Student: The target is a bacterial ferredoxin: MAFVVAEPCIKCKYTDCVEVCPVDCFHEGPNFLVIDPDECIDCTLCEPECPVTAIFREEELPEKWEHYTELNADLSQDWPVITEQKDPPPDADEWAEVEEKYEHLER

The starting nanobody is: EVQLVESGGGLVQPGGSLTLSCAASGFTFSNSFMAWYRQAPGKKRELVAYILDDGKTNYMKSVKGRFTISRDNAKNSVYLQMNSLRAEDTAVYYCAAIILSRREIYWGQGTLVTVSS

Computed backbone of the complex, before any changes:
């Protein structure tokens, strides 16, 4: 039903998706973004904006990343809303194709 | 009442062109995001293109370079110019309005585009 930010966003945090969200459902942590599933209206606009293809419809999320559904819901309750695009971390491009980044998530 | 009325669908040969139009009423058009979605038989509805209230656009990968979305706020209308059409573009195309003050998506009834010899 909602969209989910998955592992490719960790350490990249490009925030292009934030600019197109009509309901401001993105919340930001130190090196990751999450979507509040209760605020998301399923418009799909954010999906093509992500340079690392980190945003998925919940039912299309790869099995290896299914835990990101609950993670997005949980972290969005603690993390502040982000309403405007920001510069990514300076080393975002170095992490863009790195796999298995869950251990690098900063809470 | 929000109304979105699509027009311009029809039968066209591969490589041909069509222009879809969507006339909107019942909301402040200039404060909305507008989009086109499509649904082919047996497939889920997918985003084709969007245009924000400030004019920023984006497109699904398979149509980028062939389709152009535009809006005319004076006419409360959004358009989809479709060039170099292919059989896989055959679908019902839906105009959608994302009304920022309401935080909701509204849908038109759809217009059929068939690309076939």
């Amino acid at each position: 039903m909602a969209f989910v930010v998955a592992e490719p966003c960790i350490k990249c945090k490009y925030t292009d998706c934030v600019e197109v969200c009509p309901v401001d459902c993105f919340h930001e942590g130190p090196n990751f973004l999450v979507i509040d599933p209760d605020e998301c209206i399923d418009c799909t606009l954010c999906e093509p904006e992500c340079p690392v293809t980190a945003i998925f419809r919940e039912e299309e999320l790869p099995e290896k990343w299914e835990h990101y559904t609950e993670l997005n819901a949980d972290l969005s309750q603690d993390w502040p809303v982000i309403t405007e695009q920001k510069d990514p971390p300076p080393d975002a491009d170095e992490w863009a194709e790195v796999e298995e980044k869950y251990e690098h998530l900063e809470r | 009442e929000v109304q979105l009325v699509e027009s311009g669908g029809g039968l066209v040969q591969p490589g041909g062109s069509l222009t879809l139009s969507c006339a909107a009423s019942g909301f402040t058009f200039s404060n909305s995001f507008m989009a086109w979605y499509r649904q082919a038989p047996g497939k889920k509805r997918e985003l084709v293109a969007y245009i924000l209230d400030d004019g920023k656009t984006n497109y699904m990968k398979s149509v980028k370079g062939r389709f152009t979305i535009s809006r005319d706020n004076a006419k409360n209308s959004v358009y989809l110019q479709m060039n170099s059409l292919r059989a896989e573009d055959t679908a019902v195309y839906y105009c959608a309005a994302i009304i920022l003050s309401r935080r909701e998506i509204y849908w038109g009834q759809g217009t059929l585009v068939t690309v076939s010899s």

Tutor: Every structure here, and every gain, loss or neutral effect, is computed rather than measured.

Student: Numbering sequentially along each chain, what happens with the binder swaps Tyr59→His, Arg103→Tyr and Ile105→Met?

Tutor: Predicted binding is much weaker, so the starting design remains the template. In CDR3, Arg103 forms a salt bridge with target Glu39 and hydrogen-bonds to the target's Val23 backbone, while Ile105 rests against target Ile41 and Cys43. Tyr59 in CDR2 has no steady partner. The variant cannot be placed reliably, and no single swap can be blamed.

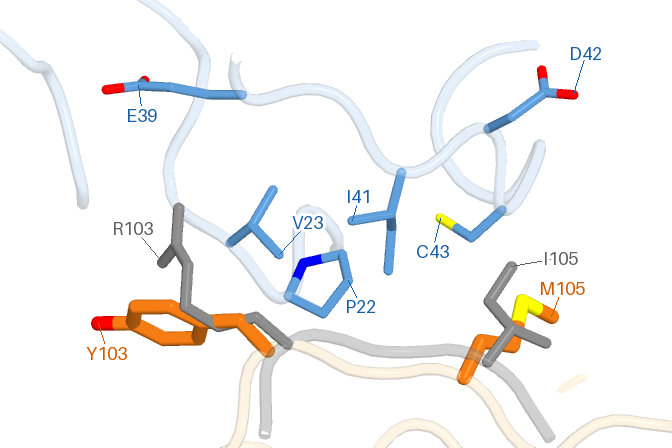
Arg103→Tyr and Ile105→Met, with old side chains gray, new ones orange, and target residues including Val23, Glu39 and Ile41 blue. Dashes in these pictures mark polar contacts in a single prediction; only those that persist from model to model count as bonds in the text.

Student: What about Tyr50→Phe in CDR2?

Tutor: Predicted binding is improved, and this becomes the template. Removing the hydroxyl costs a hydrogen bond to target Glu49, but the ring still covers target Val20 and Leu45 and now leans against Glu49. This largely nonpolar patch probably suits a ring with no polar group to bury.

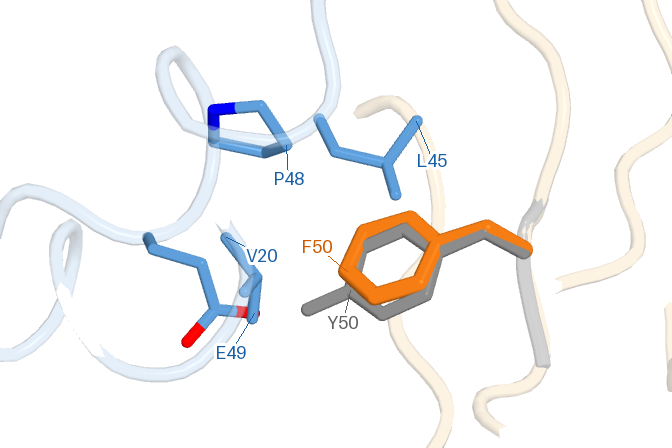
Tyr50→Phe beside target Val20, Leu45, Pro48 and Glu49.

Student: And Glu104→Tyr in CDR3?

Tutor: The calculation favors it, so Tyr104 joins the template. Both side chains only graze target Ile41, so their contacts don't explain the gain. Shedding a negative charge against an acidic target may help, as may the added packing between neighboring Arg103 and target Glu39.

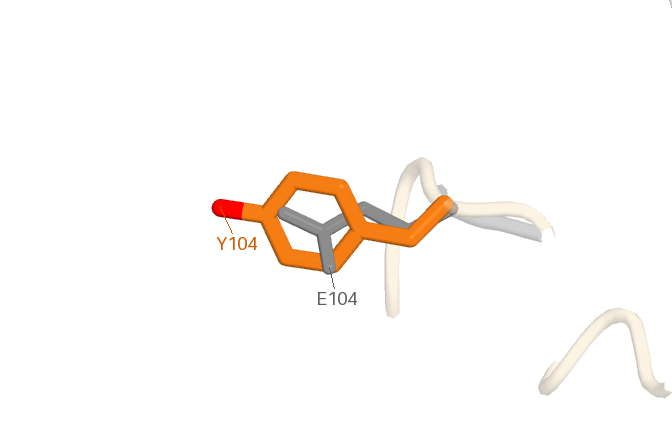
Glu104→Tyr, with no target residue near enough to draw.

Student: How does Phe33→Tyr in CDR1 fare?

Tutor: Predicted binding is essentially unchanged, and the template keeps Phe33. Either ring lies against target Pro22 and Leu45, and the hydroxyl finds no hydrogen-bond partner on the target.

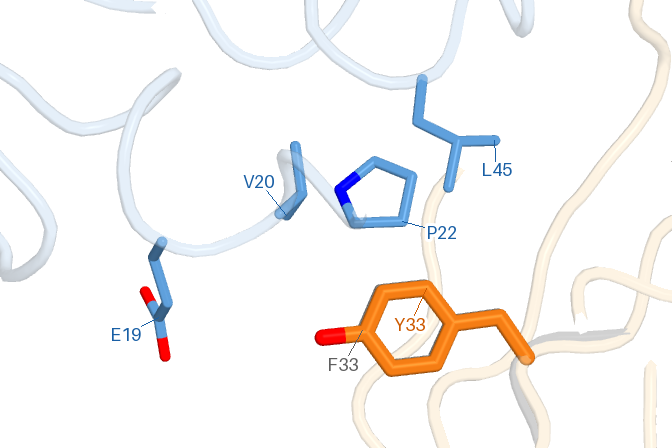
Phe33→Tyr near target Pro22 and Leu45.

Student: What of Tyr59→Gly, Ile98→Leu and Arg103→Glu together?

Tutor: That variant is strongly disfavored by the calculation. Leu98 in CDR3 preserves the contacts with target Pro22, Cys43 and Leu45, and Gly59 gives up only a light touch on target Pro48. Glu103, however, loses arginine's salt bridge and hydrogen bond to target Glu39. Charge reversal is the likeliest cause, though it isn't isolated and glycine could also loosen CDR2.

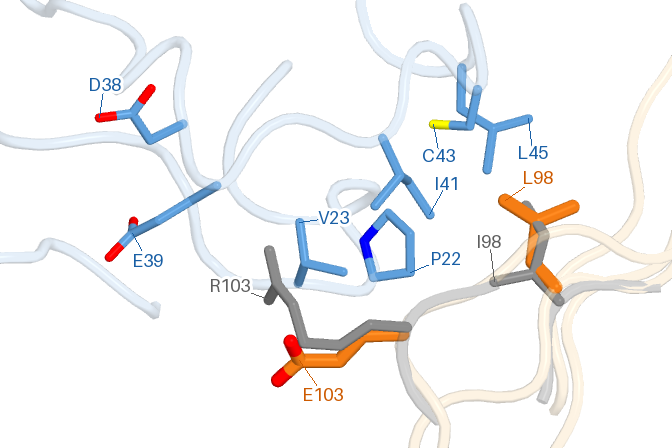
Ile98→Leu and Arg103→Glu with target Pro22, Val23, Glu39 and Leu45.

Student: What does Lys56→Arg do in CDR2?

Tutor: It reduces predicted binding, so lysine stays. Lys56 lies along target Glu19 and Val20 and pairs with the charge of target Glu49, whereas arginine merely brushes Glu19. Positive charge alone seems insufficient without the fit.

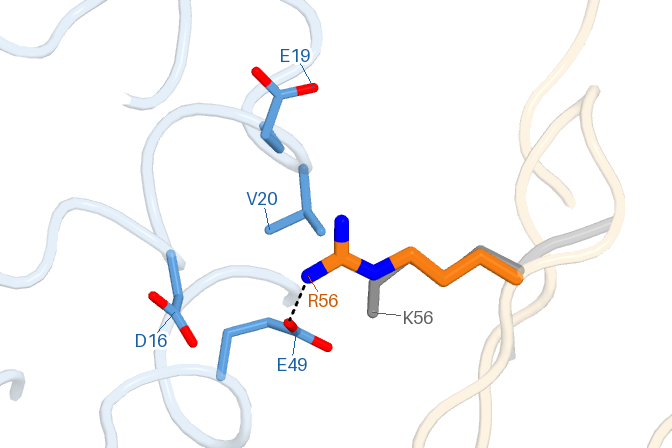
Lys56→Arg among target Glu19, Val20 and Glu49.

Student: And Tyr59→Trp?

Tutor: Predicted binding is about the same, and the template stands. Both rings only skim target Pro48, suggesting that extra bulk has little to grip at this edge.

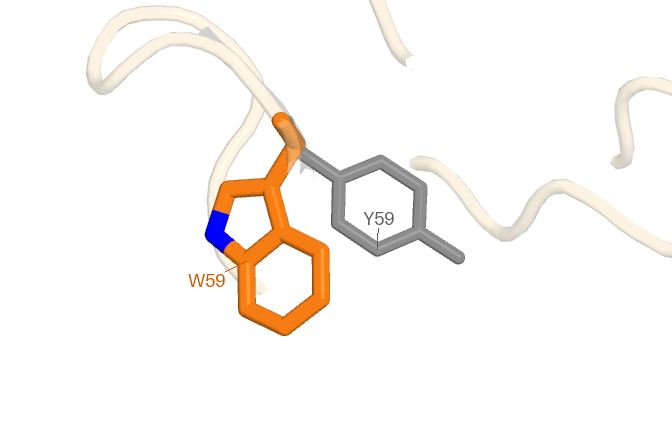
Tyr59→Trp, with no target residue within drawing range.

Student: Suppose Phe50→Tyr, Lys56→Arg and Arg103→Lys are combined.

Tutor: Predicted binding is weaker, and none is kept. Tyr50 regains its hydrogen bond to target Glu49, while Arg56 forms a salt bridge with target Glu19 instead of Glu49. Lys103 still meets target Val23 but loses Glu39. The first two changes each compare poorly alone, so the share due to Lys103 is unclear.

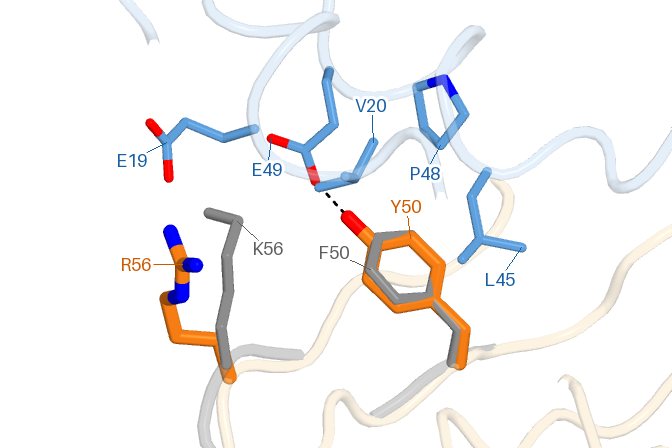
Phe50→Tyr and Lys56→Arg near target Glu19, Val20, Leu45 and Glu49.

Student: How about Phe50→Tyr, Leu100→Pro and Arg103→Lys?

Tutor: The calculation disfavors this set, leaving the template as it is. Pro100 in CDR3 sits more snugly against target Pro22 than leucine does. But Tyr50, while bonding to target Glu49, loses its packing there and on target Val20, and Lys103 lacks the bridge to target Glu39. Those losses plausibly outweigh the closer fit.

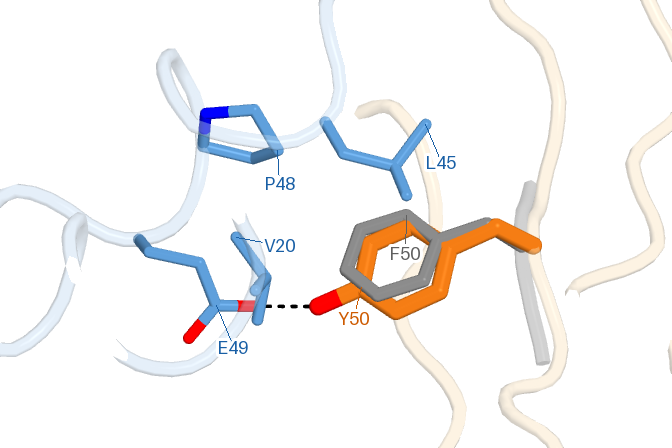
Phe50→Tyr with target Val20, Leu45, Pro48 and Glu49.

Student: And Met34→Leu with Phe50→Tyr and Arg103→Lys?

Tutor: Predicted binding is reduced, so these are dropped too. Position 34 in CDR1 makes no lasting target contact with either side chain. Tyr50 again bonds to target Glu49, and Lys103 again misses target Glu39. The recurring pair looks responsible, with lysine perhaps lacking the reach and multiple hydrogen-bond directions of arginine.

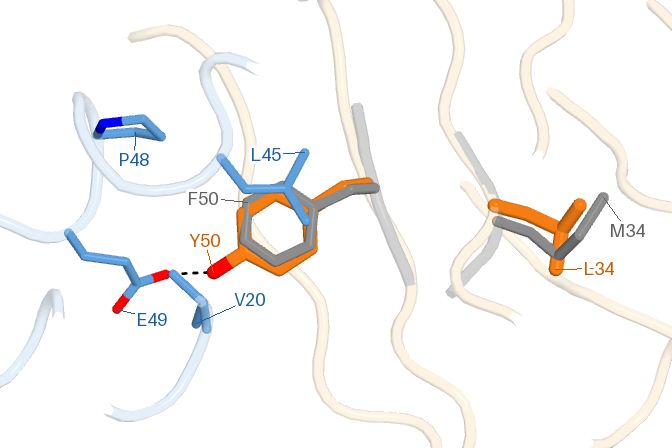
Phe50→Tyr and Met34→Leu, shown with target Val20, Leu45 and Glu49.

Student: What comes of Asn31→Thr, Phe33→Tyr and Asp54→Lys?

Tutor: Predicted binding is stronger, and all three enter the template. Position 31 in CDR1 has no steady target contact either way, and Tyr33 keeps the ring against target Pro22 and Leu45. Asp54 in CDR2 sits near the like charge of target Glu19, and lysine removes that repulsion without forming a stable contact of its own. Since Phe33→Tyr alone is neutral, charge relief is a reasonable inference, though no variant isolates it.

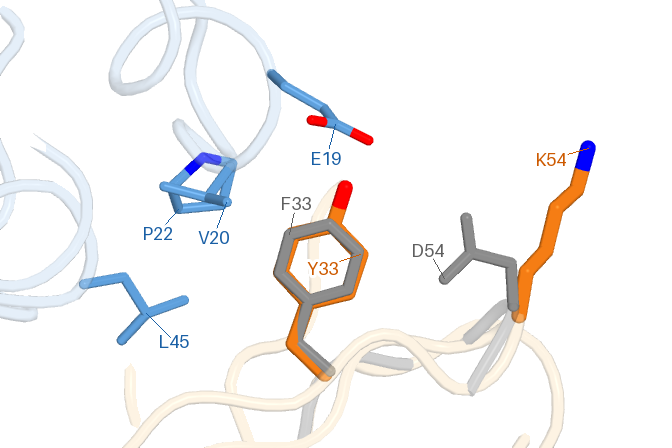
Phe33→Tyr and Asp54→Lys near target Glu19, Val20, Pro22 and Leu45.

Student: What about Asn58→Asp in CDR2?

Tutor: Predicted binding is greatly reduced. Asn58 nestles against target Pro48 and hydrogen-bonds to both its backbone and target Glu49. Aspartate has a similar shape but cannot donate those bonds, and it puts a negative charge beside Glu49. The template keeps asparagine.

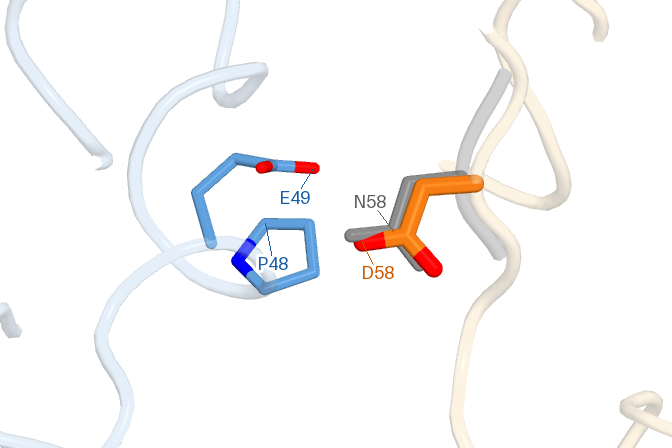
Asn58→Asp beside target Pro48 and Glu49.

Student: And Asn58→His?

Tutor: This is heavily disfavored by the calculation and is not adopted. Histidine retains a hydrogen bond to target Glu49 and reaches target Val20, but loses the hold on Pro48. The binder's Leu47, Phe50 and Leu52 also lose packing, suggesting that the larger ring disturbs its surroundings.

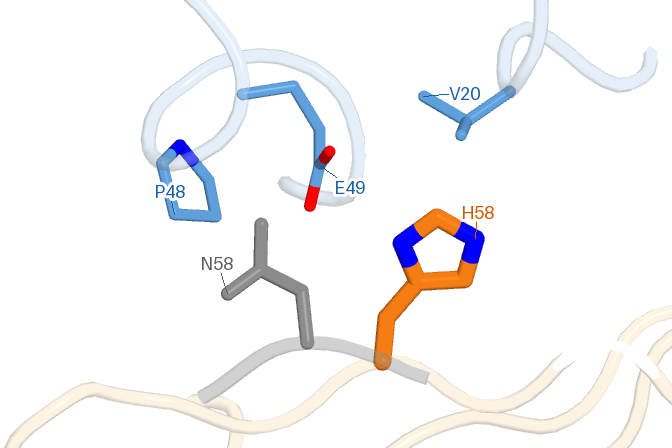
Asn58→His among target Val20, Pro48 and Glu49.

Student: How does Leu52→Glu in CDR2 turn out?

Tutor: Predicted binding is far weaker, so Leu52 remains. Leucine makes a nonpolar contact with target Val20, while the variant yields no dependable arrangement to inspect. A carboxylate is presumably ill-suited to a greasy spot with acidic neighbors.

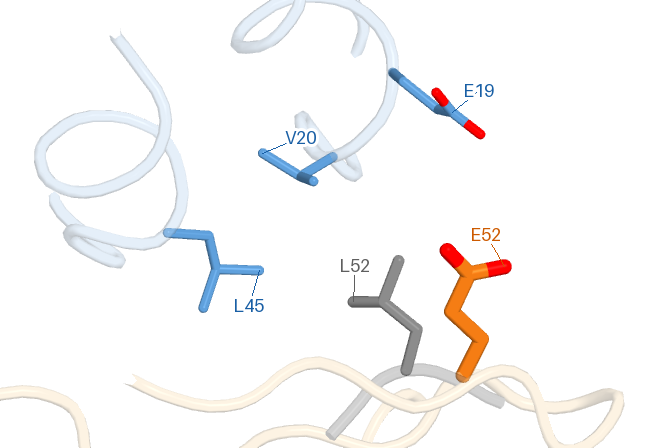
Leu52→Glu near target Glu19, Val20 and Leu45.

Student: What do Phe50→Tyr, Leu100→Pro and Arg103→Lys do on the current template?

Tutor: They weaken predicted binding here as well, and the template holds. Leucine and proline both contact target Pro22, so proline offers no evident gain. Tyr50 trades packing with target Val20 and Glu49 for a hydrogen bond to Glu49. Lys103 still touches target Val23 but loses both the bond to its backbone and the salt bridge to target Glu39.

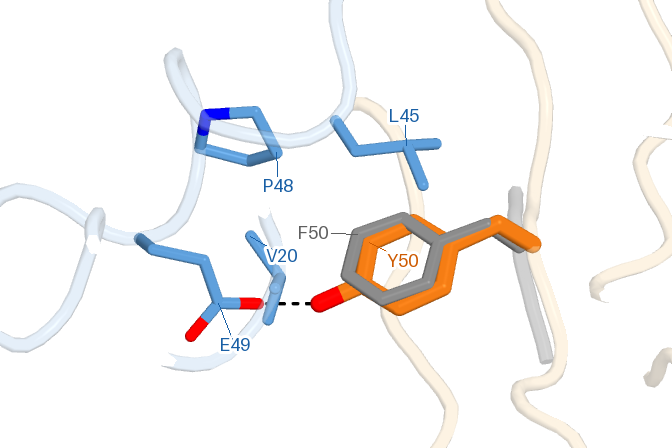
Phe50→Tyr alongside target Val20, Leu45, Pro48 and Glu49.

Student: What is the effect of Asn58→Leu?

Tutor: A large reduction in predicted binding, so Asn58 stays. The complex is too uncertain for its contacts to be read. Leucine is close to asparagine in size, but its side chain cannot hydrogen-bond to target Pro48 or Glu49. With aspartate and histidine, this points to a need for a compact, neutral donor.

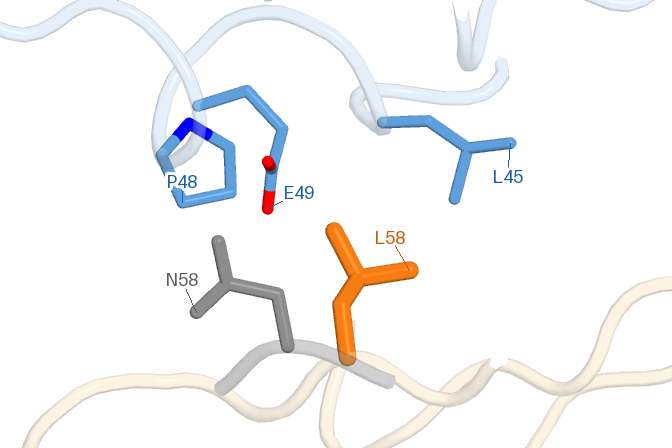
Asn58→Leu with target Leu45, Pro48 and Glu49.

Student: And Lys56→Asn?

Tutor: Predicted binding is weaker than the template's. The shorter, uncharged asparagine loses the salt bridge to target Glu49 and the contacts with target Glu19 and Val20, and binder Leu52 also slips off Val20. Taken with the arginine variant, this suggests that lysine's charge and shape both matter.

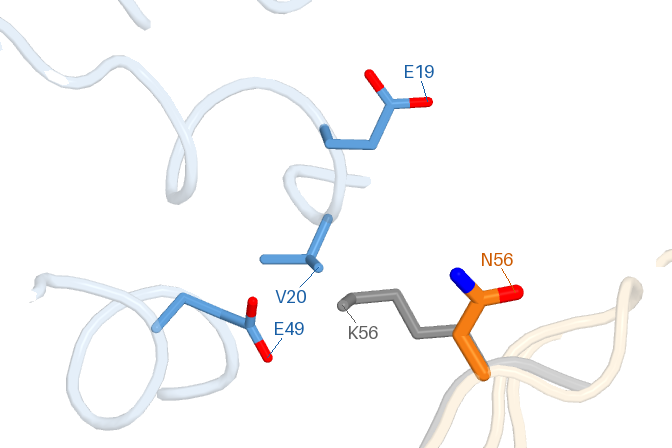
Lys56→Asn near target Glu19, Val20 and Glu49.

Student: Which design is best overall?

Tutor: The one carrying Asn31→Thr, Phe33→Tyr, Tyr50→Phe, Asp54→Lys and Glu104→Tyr. Its predicted binding is much stronger than the starting design's, and its interface is modelled with confidence.

Its sequence is: EVQLVESGGGLVQPGGSLTLSCAASGFTFSTSYMAWYRQAPGKKRELVAFILDKGKTNYMKSVKGRFTISRDNAKNSVYLQMNSLRAEDTAVYYCAAIILSRRYIYWGQGTLVTVSS

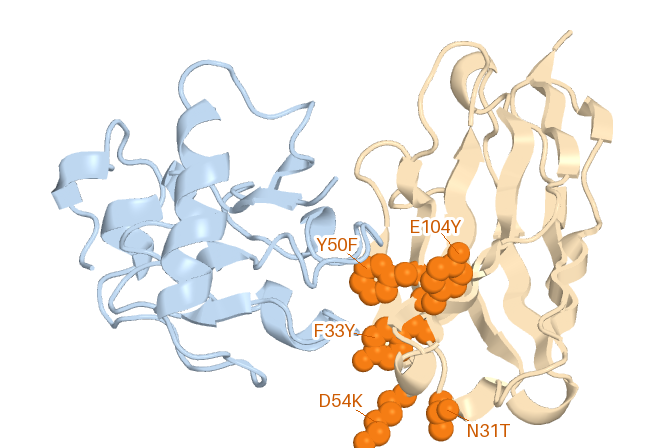
The whole final complex, with the target pale blue, the binder pale orange and side chains that differ from the start as orange spheres.

Student: So what does this target want from a binder?

Tutor: The predictions favor nonpolar cover for target Val20, Pro22 and Leu45, supplied by Phe50, Leu52, Ile98, Leu100 and either phenylalanine or tyrosine at 33. Framework Leu47 and CDR3 Ile105 extend the packing, and framework Tyr37 bonds to the target's Cys43 backbone, though none of these three is varied alone.

Around that patch, they favor closely fitted partners for the target's acids: Lys56 and the small amide of Asn58 for Glu49, and probably Arg103 for Glu39, although it is only ever swapped alongside other residues. They disfavor a hydroxyl at 50, arginine or asparagine at 56, and every replacement tried at 58. Negative charge is best avoided at binder positions 52 and 58, and the variants suggest the same at 54, 103 and 104.